# A helical minibinder against a CheY-like receiver domain

A tyrosine stands at one end of the helix that forms most of this binding site. The target is the chemotaxis protein CheY or a CheY-like receiver domain, and its helix runs from that tyrosine through nonpolar and small polar residues to a pair of glutamates, with loops alongside. All structures and outcomes here are computed predictions, and none comes from an experiment.

Target sequence: MGQSAELQGRRILVVEDDYLVAQSLCALLEEAGATIVGPFGWADEALKFVEAHRDAFDSAVLDVDLHGEKSYPIADWLAGRDVRFVFTTGYGADALDPGYLRYPRCEKPFDVRNLFVALTSS

Starting binder, 79 residues: SEEAREHARLLARVFRLNKRAARRIFRGAREKGEEIDIPALHRKMVKLLREQFPSVTEAEAEEIVRRAIAEVREEFARQ

This is the structural model for those sequences.
């Protein structure tokens, strides 16, 4: 039996370039009932995956910076298919270009409640 | 007290989360044939734990992470 059911039944794509952060985030989401797709640490790998496996996930947590590349192509793909996602941003970084400020975001270190709300809001 | 019980439940949850994270890390390293720098992993996990759960003290975080890594390390040694 899961500990929390807050994310039960969700299939969540995780794109995060820091390995430890990625594994900790995956553990957090799994504890809440989610199935993890990924994690992917590189923008090109994540983009290839989403293009090839369109139905594997229903939402995403997406780091803004992936080894010096912006995750915007992945965000554009997700938004174009009405897949819910939340950006995660680094410490004190003003990382999002103006055209992407309309999307939900959580700063690191994550506020768990805010992250879950962003993933589950209608 | 109710505050003490709530804190204990938090610590138990944080311990489970850290064990799950450690299992993912150990599994990944085994699949790649890579060694894990345990002291470095411990330091990074403590830092992240305290950032995610500010009410967990340094002493509590150190103990939680030490136990989580030790238990997972033993789990993988028995396989």
């Amino acid at each position: 039996m899961g500990q929390s059911a807050e994310l039960q039944g969700r299939r969540i794509l995780v794109v995060e370039d820091d390995y430890l952060v990625a594994q900790s985030l995956c553990a957090l989401l799994e504890e809440a009932g989610a199935t993890i797709v990924g994690p992917f640490g590189w923008a090109d790998e994540a983009l290839k995956f989403v293009e090839a496996h369109r139905d594997a996930f229903d939402s995403a947590v997406l780091d803004v910076d992936l080894h010096g590349e912006k995750s915007y192509p992945i965000a554009d793909w997700l938004a174009g298919r009405d897949v819910r996602f939340v950006f995660t941003t680094g410490y004190g970084a003003d990382a999002l270009d103006p055209g992407y400020l309309r999307y939900p975001r959580c700063e690191k270190p994550f506020d768990v409640r805010n992250l879950f709300v962003a993933l589950t809001s209608s | 007290s109710e505050e003490a019980r709530e804190h204990a439940r938090l610590l138990a949850r944080v311990f489970r989360l850290n064990k799950r994270a450690a299992r993912r890390i150990f599994r990944g390293a085994r699949e790649k044939g890579e060694e894990i720098d345990i002291p470095a992993l411990h330091r990074k996990m403590v830092k992240l734990l305290r950032e995610q759960f500010p009410s967990v003290t340094e002493a509590e975080a150190e103990e939680i992470v030490r136990r989580a890594i030790a238990e997972v390390r033993e789990e993988f040694a028995r396989q």

Each design makes one replacement in the baseline, meaning the best binder so far, and is compared with it.

## The middle of the target helix and the binder's periphery

The first design changes binder arginine 24 to lysine. From binder helix 1, the arginine hydrogen-bonds to target Gln23, lies against Gln23 and Cys26, and forms a salt bridge with Glu30. The design comes out far behind in the prediction, with no reliable placement on the target. Lysine keeps the charge, so arginine's reach and branched guanidinium group probably matter.

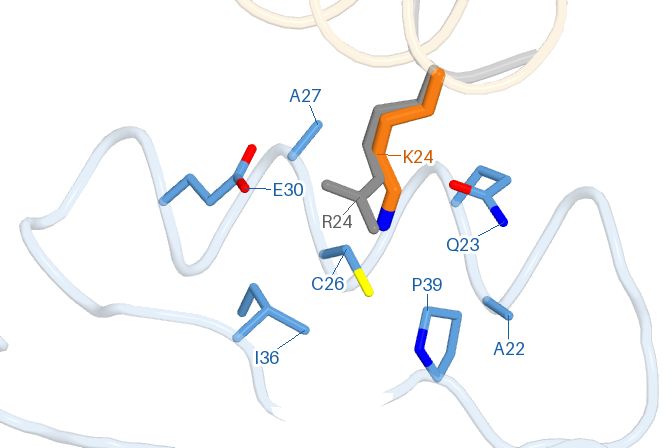
Arginine 24 to lysine, overlaid on the earlier pose, with the old side chain gray, the new one orange, and target residues including Gln23, Cys26 and Glu30 blue. In every panel, a dashed line is a polar contact in that particular model; the discussion ignores those that don't recur across predictions.

In binder helix 2, changing glutamine 52 to asparagine shortens a side chain that only grazes target Ser24, Pro109 and Phe110. This is predicted to weaken binding greatly, and the binder's position becomes uncertain. Such light contacts do not explain so large a loss.

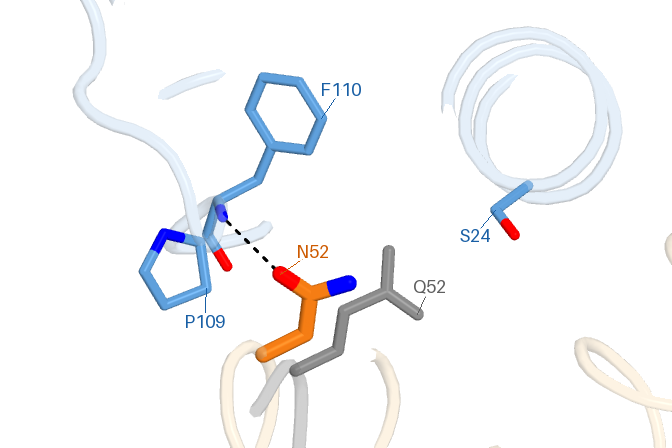
Glutamine 52 to asparagine, beside target Ser24, Pro109 and Phe110.

The next replacement, glutamate 58 to leucine, falls in binder helix 3, where the glutamate has no lasting contact with the target. Predicted binding is about the same, and the baseline keeps glutamate. Leucine also stays clear of the target, which probably explains the indifference.

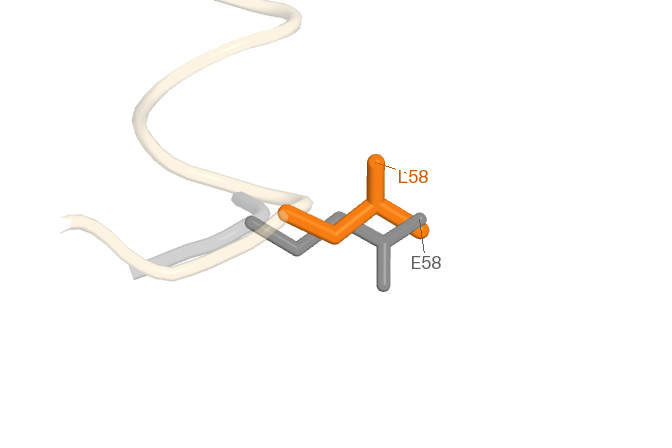
Glutamate 58 to leucine, with no target residue near enough to show.

Changing binder arginine 24 to histidine puts a ring in place of the long side chain that reaches target Gln23, Cys26 and Glu30. In the prediction, this design falls far behind. No dependable complex emerges, plausibly because histidine is short and mostly uncharged, a poor partner for Glu30.

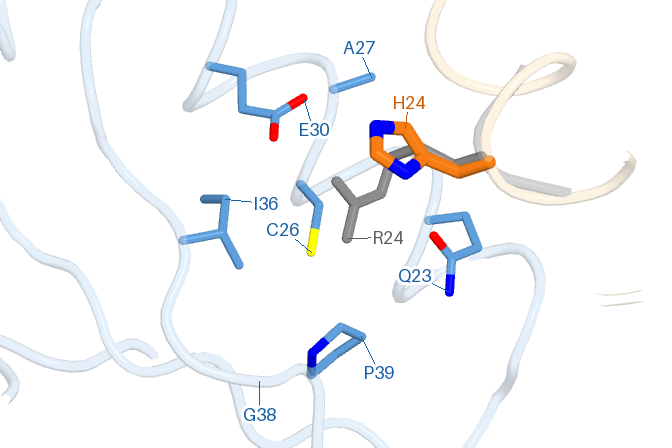
Arginine 24 to histidine, overlaid on the earlier pose near target Gln23, Cys26 and Glu30.

## The ends of the contact surface on binder helix 1

Binder glycine 28 to asparagine adds a side chain where the glycine just brushes target Tyr19. The replacement is predicted to strengthen binding, and Asn28 enters the baseline. The asparagine hydrogen-bonds to Tyr19, so the gain likely comes from turning a near miss into a specific polar contact.

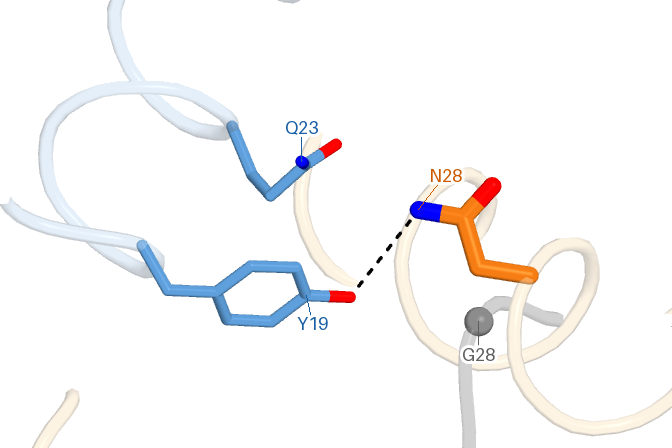
Glycine 28 to asparagine, with target Tyr19 and Gln23.

Toward the other end of the helix, binder arginine 13 to tyrosine replaces a residue that rests against target Val112. This design comes out behind in the prediction. The tyrosine lies on target Pro109 and the whole binder shifts. Binder Leu17 leaves target Leu28 for Leu20 and Ser24, binder Arg20 trades packing on Glu30 for Ser24, and binder Arg16 loses its salt bridge to Glu31. The new arrangement seems not to repay what it disrupts.

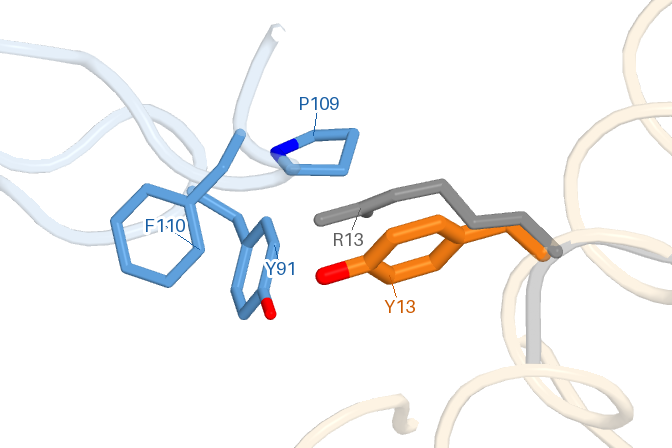
Arginine 13 to tyrosine, with the old binder overlaid on the new pose, near target Tyr91, Pro109 and Phe110.

## The nonpolar patch and a position behind the interface

Binder leucine 48 to methionine alters a helix 2 residue that sits against target Leu20 and Val21. The prediction puts it far behind. Methionine touches the same residues, while contacts elsewhere rearrange: binder Glu51 gains a hydrogen bond to target Tyr91, for example, and binder Gln52 leaves Pro109. The contacts give no clear cause, though branched leucine may fit the patch better than flexible methionine.

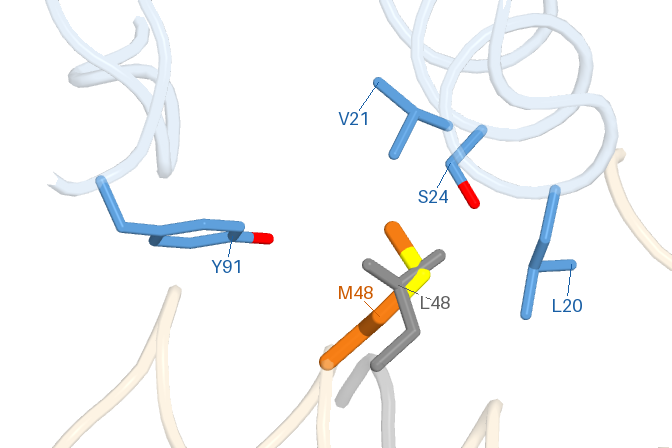
Leucine 48 to methionine, among target Leu20, Val21, Ser24 and Tyr91.

Changing binder asparagine 18 to glutamine lengthens a helix 1 residue that makes no persistent target contact. It comes out ahead in the prediction, and Gln18 is carried forward with Asn28. Glutamine does not engage the target either, but binder Arg20 gains a salt bridge to target Glu31. The benefit is probably indirect, perhaps because glutamine suits a helix better than asparagine does.

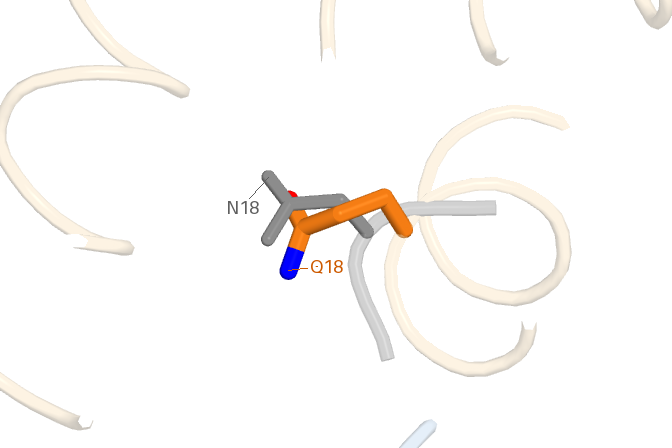
Asparagine 18 to glutamine, with no target residue within drawing distance.

## Along the target helix, between Glu31 and Tyr19

Binder Arg20 lies across target Ala27, Glu30 and Glu31 and pairs with the charge of Glu31. Changing arginine 20 to valine is predicted to weaken binding sharply. Valine reaches only Ala27, and new contacts from binder Leu17, Glu51 and Gln52 do not compensate. Losing the connection to the glutamates is the likely cost.

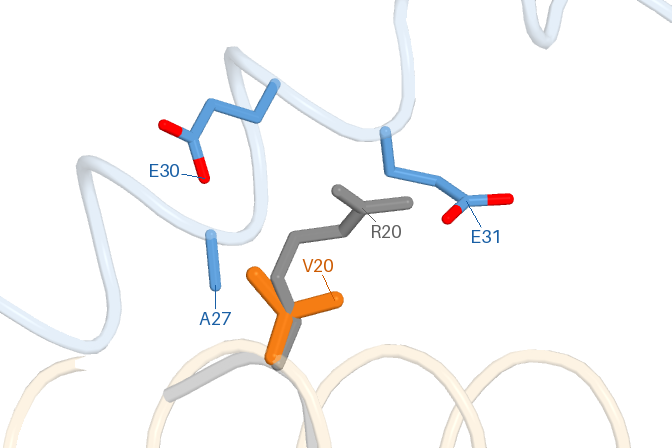
Arginine 20 to valine, facing target Ala27, Glu30 and Glu31.

In binder helix 2, lysine 44 to valine replaces a side chain that skims target Leu20. The design lands far behind in the prediction. Valine settles against Leu20, but binder Leu48 loses its own contact there. This may be a poor exchange, and valine's branching next to the backbone may also strain the helix.

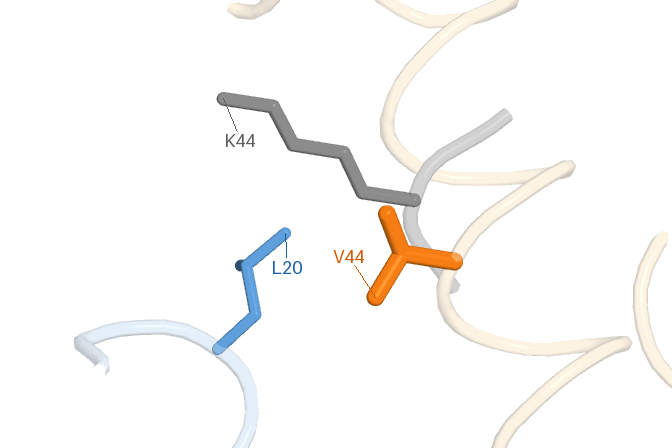
Lysine 44 to valine, next to target Leu20.

Binder arginine 24 to serine puts a small hydroxyl group where the arginine bonds to target Gln23 and Glu30 and leans on Cys26. A large weakening of binding is predicted, and the binder finds no convincing position. Serine can form hydrogen bonds, but it presumably cannot span this gap, and it has no charge to offer Glu30.

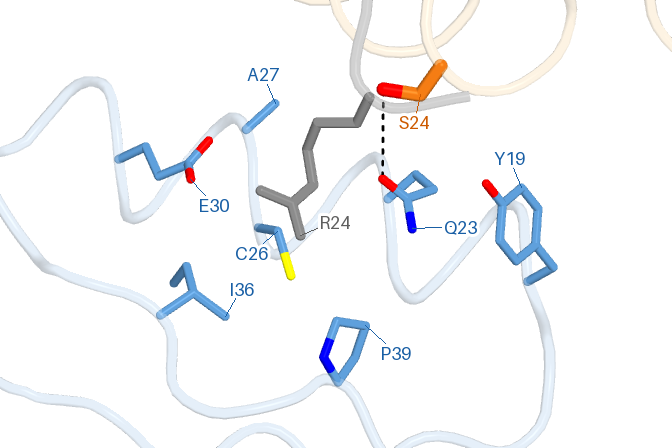
Arginine 24 to serine, with target residues including Gln23, Cys26 and Glu30.

On binder helix 1, Ile25 nestles against target Tyr19 and Gln23. Changing isoleucine 25 to leucine, which only moves a branch point, comes out far behind in the prediction. Leucine keeps both partners and binder Arg24 adds packing on Gln23, but binder Arg20 loses its salt bridge to Glu31. The altered shape may subtly change how the helix is seated.

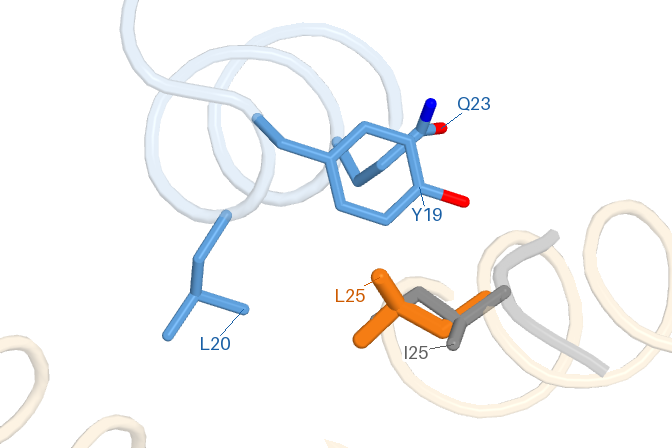
Isoleucine 25 to leucine, beside target Tyr19, Leu20 and Gln23.

Binder arginine 20 to lysine keeps a positive charge on the residue that covers target Ala27, Glu30 and Glu31 and salt-bridges to Glu31. It is predicted to weaken binding by a wide margin. Lysine still touches Ala27 and Glu31, but it forms no salt bridge and leaves Glu30. As at position 24, the guanidinium group appears to supply something that charge alone does not.

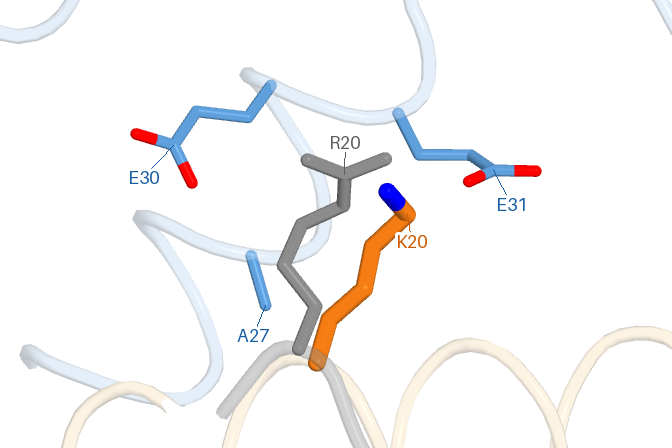
Arginine 20 to lysine, opposite target Ala27, Glu30 and Glu31.

Changing binder isoleucine 25 to tryptophan brings a large aromatic ring to the contact with target Tyr19 and Gln23. This design comes out far behind the baseline in the prediction. The ring lies on Tyr19 and Leu20, away from Gln23. Binder Arg20 switches its salt bridge from Glu31 to Glu30, and binder Arg13 takes up Glu31. Together with the leucine result, this suggests a spot that needs isoleucine's particular shape.

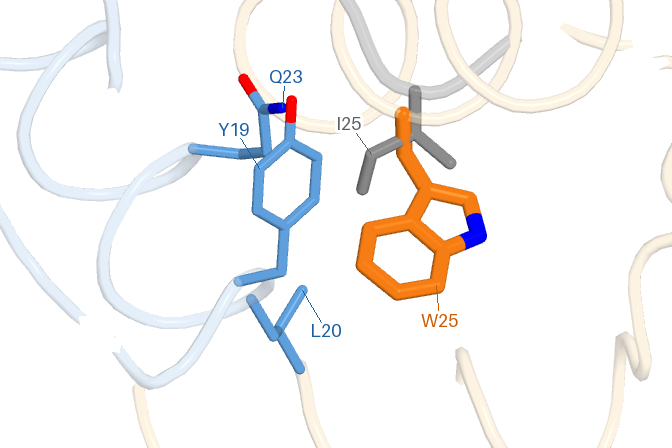
Isoleucine 25 to tryptophan, with target Tyr19, Leu20 and Gln23.

Binder arginine 24 to valine puts a compact nonpolar residue in place of the link to target Gln23, Cys26 and Glu30. Predicted binding is much weaker, and no trustworthy pose results. Lysine, histidine, serine and valine all fare alike, which points to a need for length, charge and hydrogen bonding together.

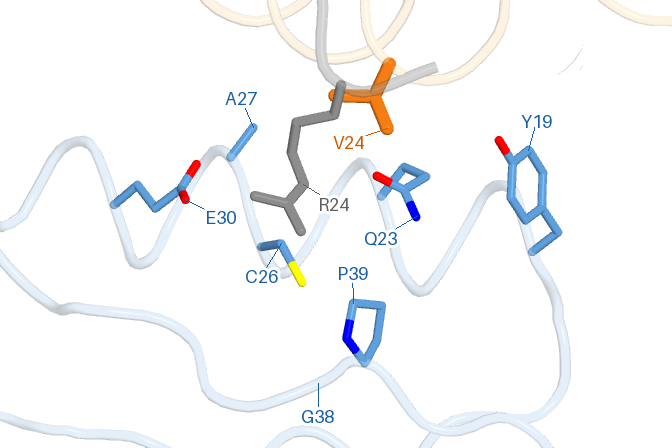
Arginine 24 to valine, near target Tyr19, Gln23, Cys26 and Glu30.

## The target loop around Phe110

In the current baseline, binder Gln52 hydrogen-bonds to the backbone of target Phe110. Changing glutamine 52 to arginine is predicted to weaken binding greatly. The arginine turns to the target helix, bonding to the side chain and backbone of Ser24 and pressing against Ser24 and Leu28. Binder Lys44 also gains a salt bridge to target Asp18. These added contacts do not account for the loss, although enclosing a charge beside Leu28 could be costly.

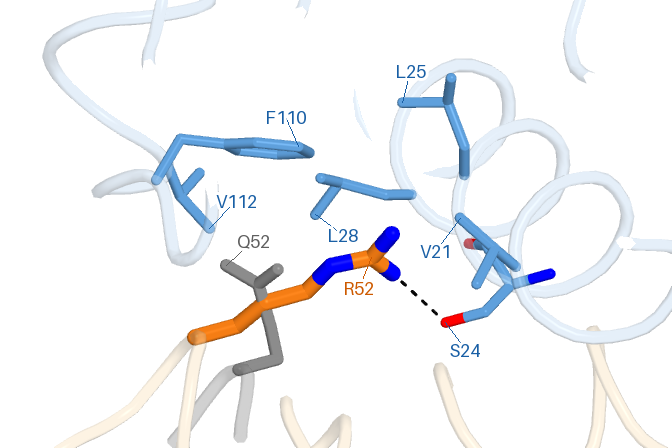
Glutamine 52 to arginine, among target Ser24, Leu28, Phe110 and Val112.

Binder glutamine 52 to isoleucine removes the amide that bonds to the target's Phe110 backbone. The design comes out about level in the prediction, so glutamine stays. Isoleucine makes only glancing contact with target Pro109, Phe110 and Val112. The hydrogen bond therefore seems dispensable, and the position may simply prefer an uncharged residue of roughly glutamine's bulk.

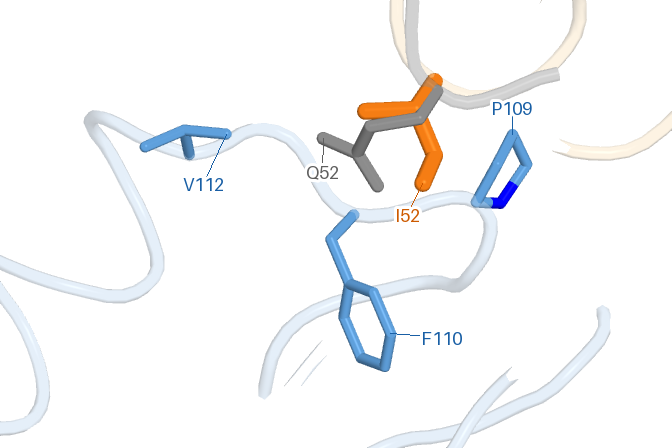
Glutamine 52 to isoleucine, beside target Pro109, Phe110 and Val112.

## The acidic end of the target helix

Binder arginine 13 to tyrosine is now made in the baseline containing Gln18, where the arginine lightly touches target Leu28 and Val112. It comes out far ahead in the prediction, and Tyr13 joins the baseline. The ring rests against target Glu31, and the binder holds its position and its other contacts. Gln18 is the only sequence difference from the earlier tyrosine design, so it may help the binder accommodate the ring without shifting.

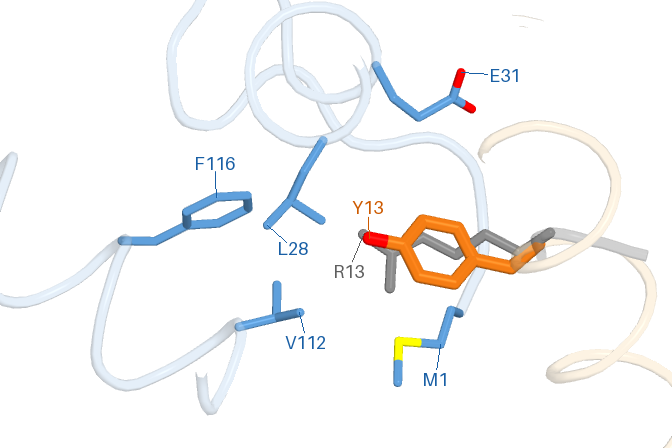
Arginine 13 to tyrosine, with target Leu28, Glu31, Val112 and Phe116.

With Tyr13 present, binder arginine 20 to valine again replaces the side chain that spans target Ala27, Glu30 and Glu31 and salt-bridges to Glu31. The replacement is predicted to weaken binding, and arginine stays. Valine touches Ala27 and Glu30, and binder Phe53 gains contact with target Val112. The penalty is milder than before, but the missing link to Glu31 remains its likely source.

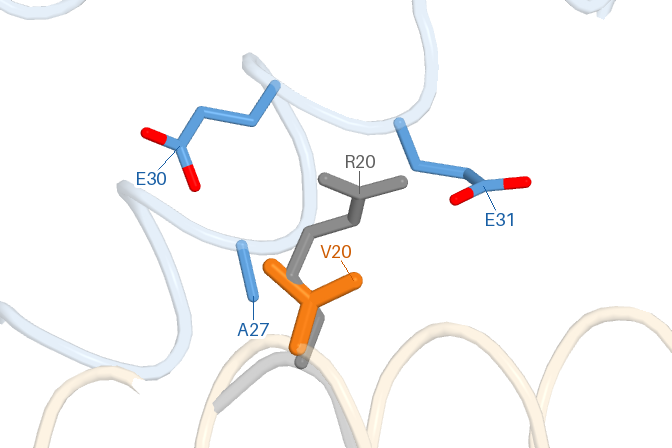
Arginine 20 to valine, alongside target Ala27, Glu30 and Glu31.

## The whole interface

The best design combines glycine 28 to asparagine, asparagine 18 to glutamine and arginine 13 to tyrosine. It comes out far ahead of the starting binder in the prediction, and its interface is modelled with confidence.

Final sequence: SEEAREHARLLAYVFRLQKRAARRIFRNAREKGEEIDIPALHRKMVKLLREQFPSVTEAEAEEIVRRAIAEVREEFARQ

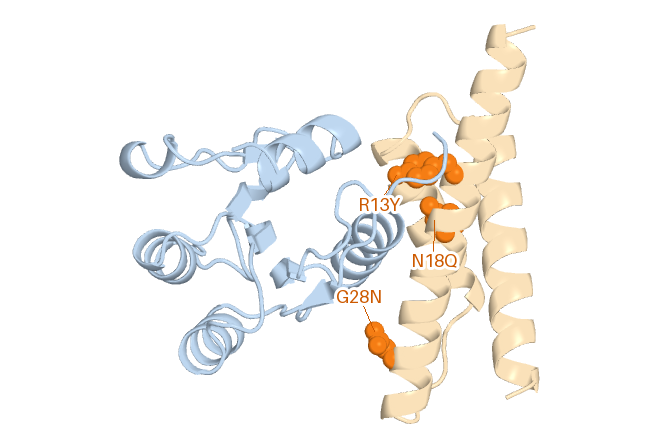
The final complex, with the target pale blue, the binder pale orange, and the changed side chains Tyr13, Gln18 and Asn28 as orange spheres.

The predictions favor a binder that meets the target's glutamates with arginines. Binder Arg24 connects to target Gln23, Cys26 and Glu30, while binder Arg20 pairs with Glu31. Every replacement tried at these positions falls behind, including lysine. Binder Arg16 also pairs with Glu31, and Leu17 covers target Leu28 and Glu31, though neither is varied here. Tyrosine at binder position 13 is favored when position 18 is glutamine, and disfavored when it is asparagine.

Around target Tyr19, Leu20 and Val21, the predictions favor closely fitted nonpolar side chains, namely binder Ile25 and Leu48, accompanied by the untested Met45. At the rim, binder Asn28 hydrogen-bonds to target Tyr19, and the untested Glu51 to target Tyr91. Binder position 52 accepts glutamine or isoleucine.

The predictions argue against giving up arginine at binder position 20 or 24, reshaping the side chain at 25 or 48, and placing valine at 44 or asparagine or arginine at 52. On this surface, neither chemical similarity nor added contacts are enough to preserve predicted binding.